Target, a DUF1934 domain-containing protein: MQKVKIEVLNKKIQEEPIEVVYMGNLEEKDGYTSVTYEESALTGMEGVFTKLHIDQEEMVLFRTGNIESKMIFRKDHKDVFVYKMEVGSMSMAVETKEYSIQEEEGTTHVYIRYRLDIAGDVGEENEMNIHITKKS

Starting nanobody, numbered sequentially along the chain: EVQLVESGGGLVQPGGSLTLSCAASGFTFSSYLMAWYRQAPGKKRELVAYIDNVRDAGYMKSVKGRFTISRDNAKNSVYLQMNSLRAEDTAVYYCAAQDMVTLERYWGQGTLVTVSS

All structures and outcomes here are computed predictions, and none has been confirmed by experiment.

## Step 1: p.Glu104Phe

Glu104, in the binder's CDR3, lies against the target's Ile18. With phenylalanine there, predicted binding is improved, and this variant becomes the parent, the design that receives the next edit. The ring also rests on Ile18, and probably suits that nonpolar neighbor better than a carboxylate does.

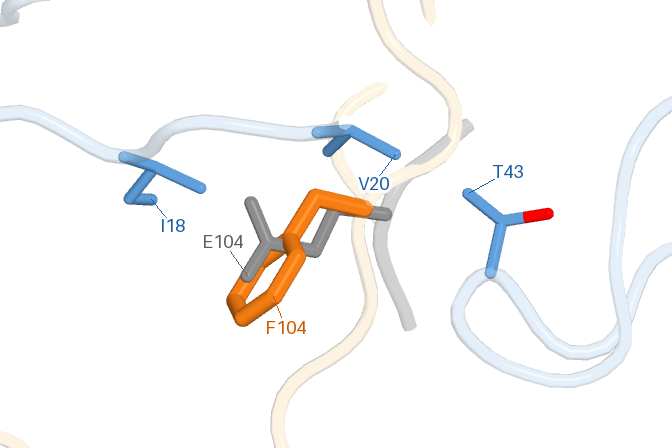
p.Glu104Phe, with the old side chain in gray, the new one in orange and target Ile18, Val20 and Thr43 in blue. In every panel, a dashed line is a polar contact in that particular model; the text goes by what most predictions agree on, which may be fewer bonds.

## Step 2: p.Asp52Phe

Asp52 in CDR2 touches target Ala119. Computed binding goes up, so the edit stays. Phe52 meets target Ile118, while binder Asp56 reaches target Met90 and binder Gln98 hydrogen-bonds to target Tyr83. Again, the likely benefit is trading a charge for a ring on a hydrophobic surface.

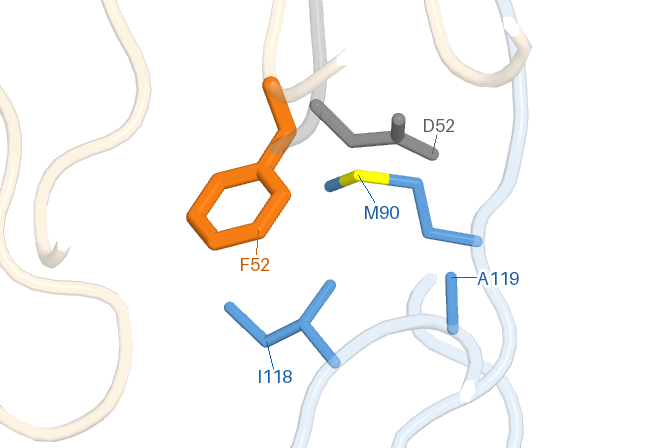
p.Asp52Phe beside target Met90, Ile118 and Ala119.

## Step 3: p.Tyr32Phe

In CDR1, Tyr32 sits against target Lys12 and Glu15 and hydrogen-bonds to the glutamate. The variant is predicted to bind worse than the parent and is dropped. Phe32 only grazes target Glu15 and Ile18, which suggests that the hydroxyl holds the side chain on this charged patch.

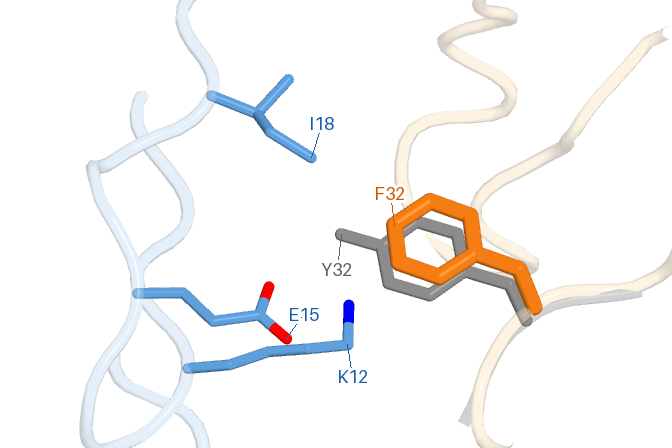
p.Tyr32Phe with target Lys12, Glu15 and Ile18.

## Step 4: p.Met100Pro and p.Leu103Asp

Both edits fall in CDR3. Met100 contacts target Tyr83, Met92 and Ile118, and Leu103 lies among target Glu39, Met45, Arg63, Ile67 and Tyr83. The pair is computed to be favorable, and both are carried forward.

Pro100 fits against target Tyr83, Met92 and Leu116. Asp103 forms a salt bridge with Arg63 and a hydrogen bond to Tyr83, despite the like charge of Glu39 nearby. Proline may stiffen the loop and aspartate may complement the arginine, but their contributions cannot be separated here.

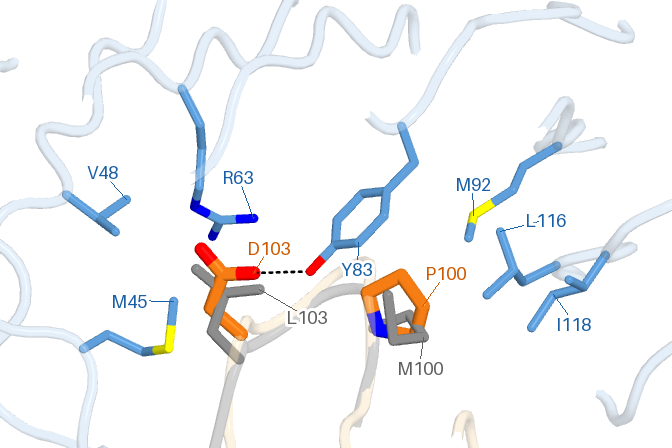
p.Met100Pro and p.Leu103Asp among target Met45, Arg63, Tyr83, Met92 and Leu116.

## Step 5: p.Tyr50Phe and p.Asp99Gly

Tyr50 in CDR2 covers target Met85, Val87, Gly88 and Met90, and Asp99 in CDR3 makes a salt bridge to target Lys12. Predicted binding is sharply reduced, and neither edit is kept.

Phe50 covers the same residues, whereas Gly99 has no stable partner, and binder Asp103 loses its packing against target Met45 and Arg63. A CDR3 loosened by glycine is a plausible cause, though neither edit is tested alone.

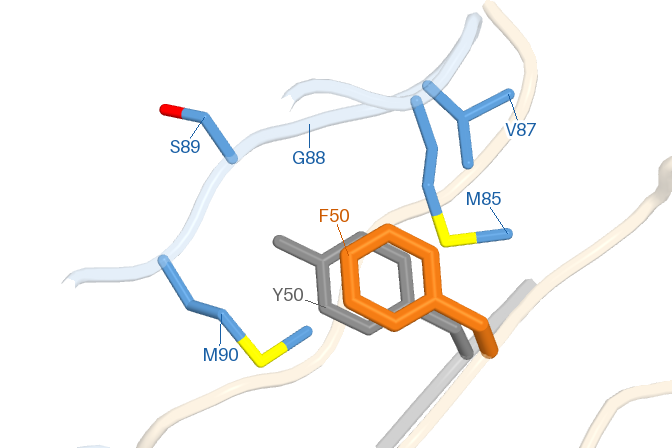
p.Tyr50Phe over target Met85, Val87, Gly88 and Met90.

## Step 6: p.Leu33His

Leu33 in CDR1 leans on target Met85 and Met90. By the model, the histidine variant is less likely to bind, so leucine stays. His33 shifts to target Met92 and Ile118, and binder Tyr50 loses its hold on target Val87, Gly88 and Met90. The polar ring seems to disturb the packing around the methionines.

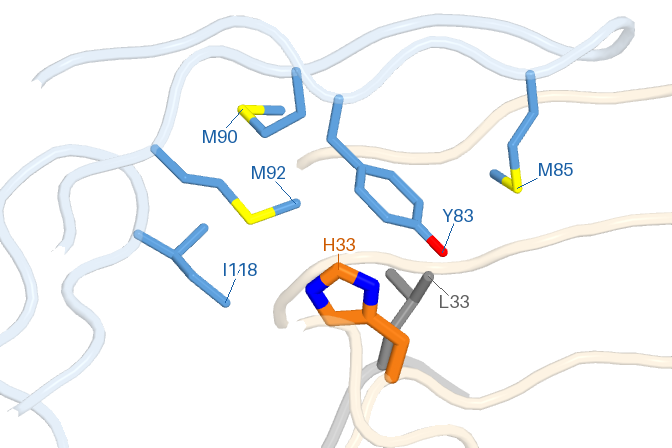
p.Leu33His near target Met85, Met90, Met92 and Ile118.

## Step 7: p.Phe52Pro and p.Thr102Tyr

Phe52 now spans target Met90, Ile118 and Asp121, while Thr102 in CDR3 touches target Asn10. Computed binding goes down, and the parent stands.

Pro52 keeps only Met90. Tyr102 reaches target Val8, Asn10 and Ile18 and hydrogen-bonds to the backbone of Ile18 and Glu19. Losing the ring at 52 may outweigh these additions, but either edit could be responsible.

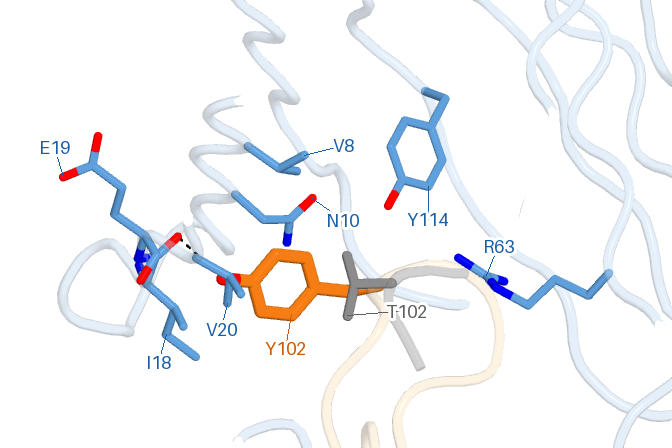
p.Thr102Tyr alongside target Val8, Asn10, Ile18 and Glu19.

## Step 8: p.Asp103Phe

Asp103 pairs with target Arg63, hydrogen-bonds to Tyr83 and touches Met45. This edit is computed to be strongly unfavorable and is discarded. Phe103 makes broad contact with target Glu39, Thr43, Met45, Val48, Arg63, Ile67 and Tyr83, but that packing apparently cannot replace the salt bridge and hydrogen bond.

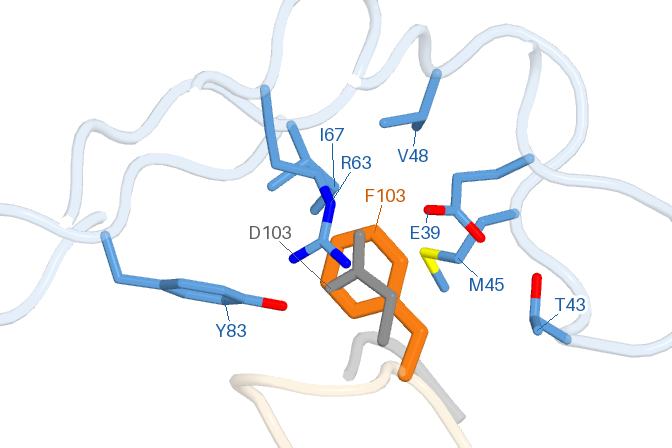
p.Asp103Phe surrounded by target Glu39, Met45, Arg63, Ile67 and Tyr83.

## Step 9: p.Asp103Gly

Here the aspartate facing target Arg63 and Tyr83 gives way to a residue with no side chain. The variant is predicted to bind far worse, and Asp103 is retained. Gly103 hardly reaches target Thr43, Met45 and Arg63. Since a large and a tiny replacement both do poorly, the missing carboxylate is a likelier explanation than size.

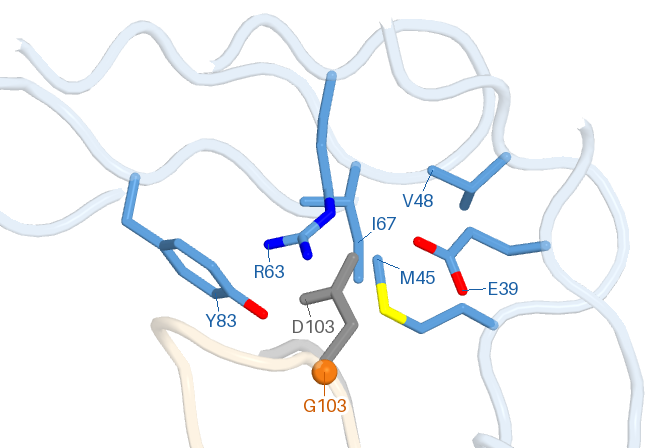
p.Asp103Gly with target Glu39, Met45, Arg63 and Tyr83.

## Step 10: p.Pro100Phe

Pro100 nestles against target Tyr83, Met92 and Leu116. With phenylalanine, predicted binding is reduced, so proline remains. Phe100 keeps those neighbors and adds target Met90 and Ile118, while binder Val101 trades target Met71 for Met128. The contacts do not explain the drop; proline's constraint on the backbone may be what matters.

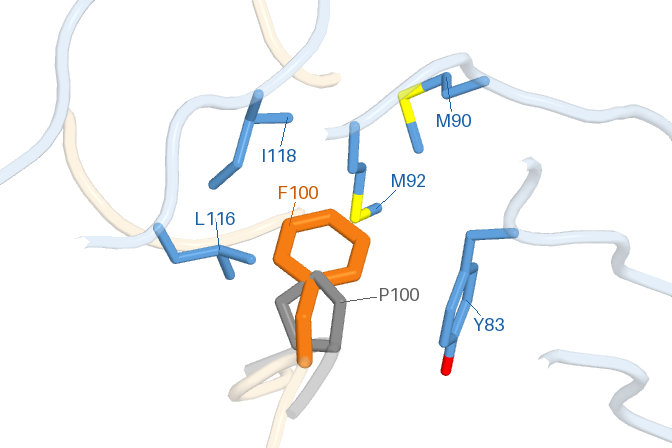
p.Pro100Phe against target Tyr83, Met90, Met92, Leu116 and Ile118.

## Step 11: p.Leu33Ile

Leu33, resting on target Met85 and Met90, is swapped for its isomer. Computed binding goes down, and the edit is set aside. Ile33 contacts target Tyr83 and Met92 instead, and binder Tyr50 loses Met90. Histidine also leaves the same methionines, so leucine's shape probably counts as well as its hydrophobicity.

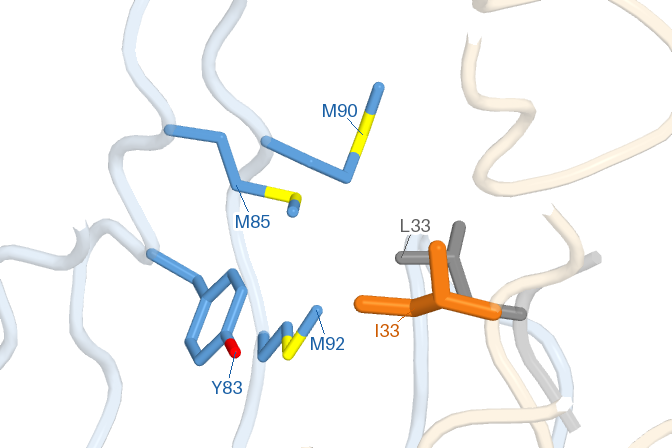
p.Leu33Ile near target Tyr83, Met85, Met90 and Met92.

## Step 12: p.Tyr32Gln

Tyr32 still lies on target Lys12 and Glu15, with a hydrogen bond to the latter. The glutamine variant is predicted to bind better and becomes the parent. Gln32 hydrogen-bonds to Lys12, while binder Asp99 gives up its salt bridge to that lysine. Together with step 3, this suggests that position 32 needs a hydrogen-bonding group more than a ring.

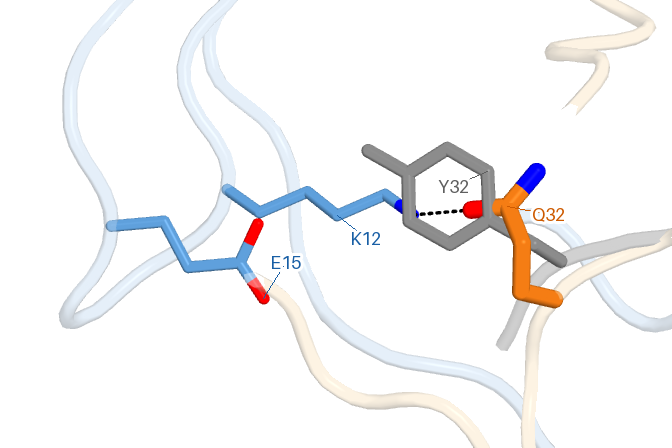
p.Tyr32Gln facing target Lys12 and Glu15.

## Step 13: p.Phe27Tyr

Phe27 in CDR1 only brushes target Glu15. Adding a hydroxyl makes the design much less likely to bind, by the model, and phenylalanine stays. Tyr27 is just as peripheral, and contacts elsewhere are both gained and lost, so they offer no clear explanation. Binder Thr28 does lose its hydrogen bond to target Glu124, perhaps reflecting a shift in the loop.

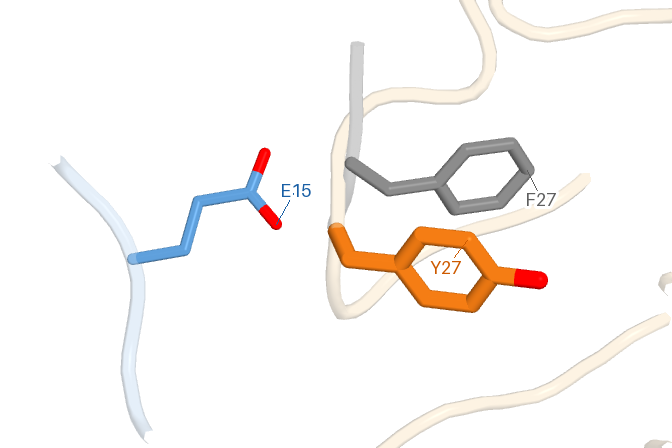
p.Phe27Tyr beside target Glu15.

## Step 14: p.Phe104Gly

Phe104 covers target Ile18 and Val20. Removing the ring is computed to be unfavorable, so the parent is kept. Gly104 makes only faint contact with Val20. As in step 1, this patch appears to reward a large nonpolar side chain.

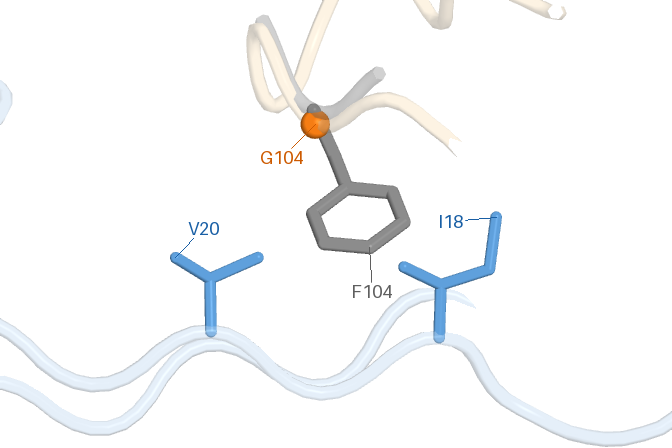
p.Phe104Gly over target Ile18 and Val20.

## Step 15: p.Tyr50Met

Tyr50 stretches across target Met85, Val87, Gly88 and Met90. Predicted binding is essentially unchanged, and the parent keeps its tyrosine. Met50 touches only Met85, but binder Leu33 picks up target Tyr83 and Met92, and binder Arg55 forms a salt bridge with target Asp121, which may compensate. This tolerance points toward p.Asp99Gly as the costly edit in step 5, without proving it.

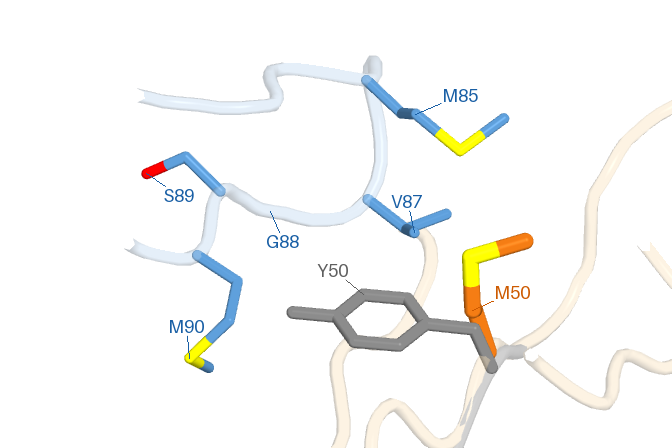
p.Tyr50Met with target Met85, Val87, Gly88 and Met90.

## Step 16: p.Asp103Val

In the current parent, Asp103 lies against target Arg63 and close to Glu39. Computed binding goes down steeply, and the edit is rejected. Val103 contacts target Glu39, Met45 and Arg63. Although this parent's model shows no salt bridge at 103, a negative charge beside the arginine still seems worth more than relief from Glu39.

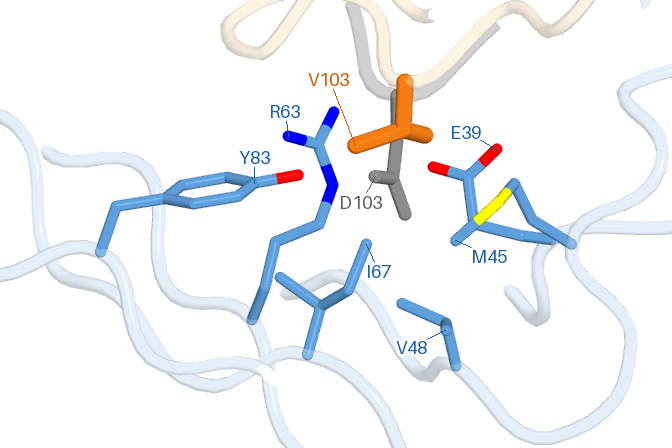
p.Asp103Val among target Glu39, Met45, Arg63 and Tyr83.

## The resulting design and what the target wants

The best design is the parent from step 12, which carries p.Tyr32Gln, p.Asp52Phe, p.Met100Pro, p.Leu103Asp and p.Glu104Phe. It is predicted to bind far better than the start, with a confidently modelled interface.

Its sequence: EVQLVESGGGLVQPGGSLTLSCAASGFTFSSQLMAWYRQAPGKKRELVAYIFNVRDAGYMKSVKGRFTISRDNAKNSVYLQMNSLRAEDTAVYYCAAQDPVTDFRYWGQGTLVTVSS

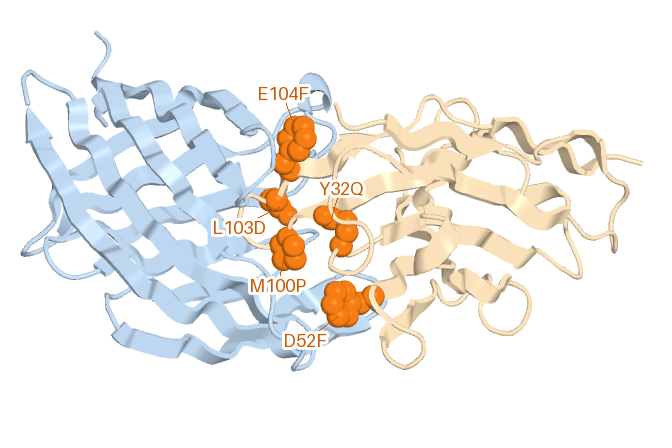
The whole final complex, with the target in pale blue, the binder in pale orange and side chains that differ from the start as orange spheres.

The predictions favor a CDR3 built around target Arg63. The backbone of binder residues 100 to 102 hydrogen-bonds to it, and aspartate at 103 is strongly preferred to phenylalanine, glycine or valine. Proline suits position 100, and Val101, which is never varied, sits among target Met71, Phe73, Tyr114, Leu116 and Met128.

Around this core, the predictions favor nonpolar side chains on nonpolar patches: Phe104 on target Ile18 and Val20, and Phe52 on target Met90 and Ile118. Position 33 prefers leucine, position 50 accepts tyrosine or methionine, and position 32 does best with a polar group that reaches target Lys12.

They argue against acids at 52 and 104, tyrosine at 27, and glycine at 103, 104 and probably 99. Extra contact alone is a poor guide, since phenylalanine at 100 or 103 touches more of the target yet lowers predicted binding.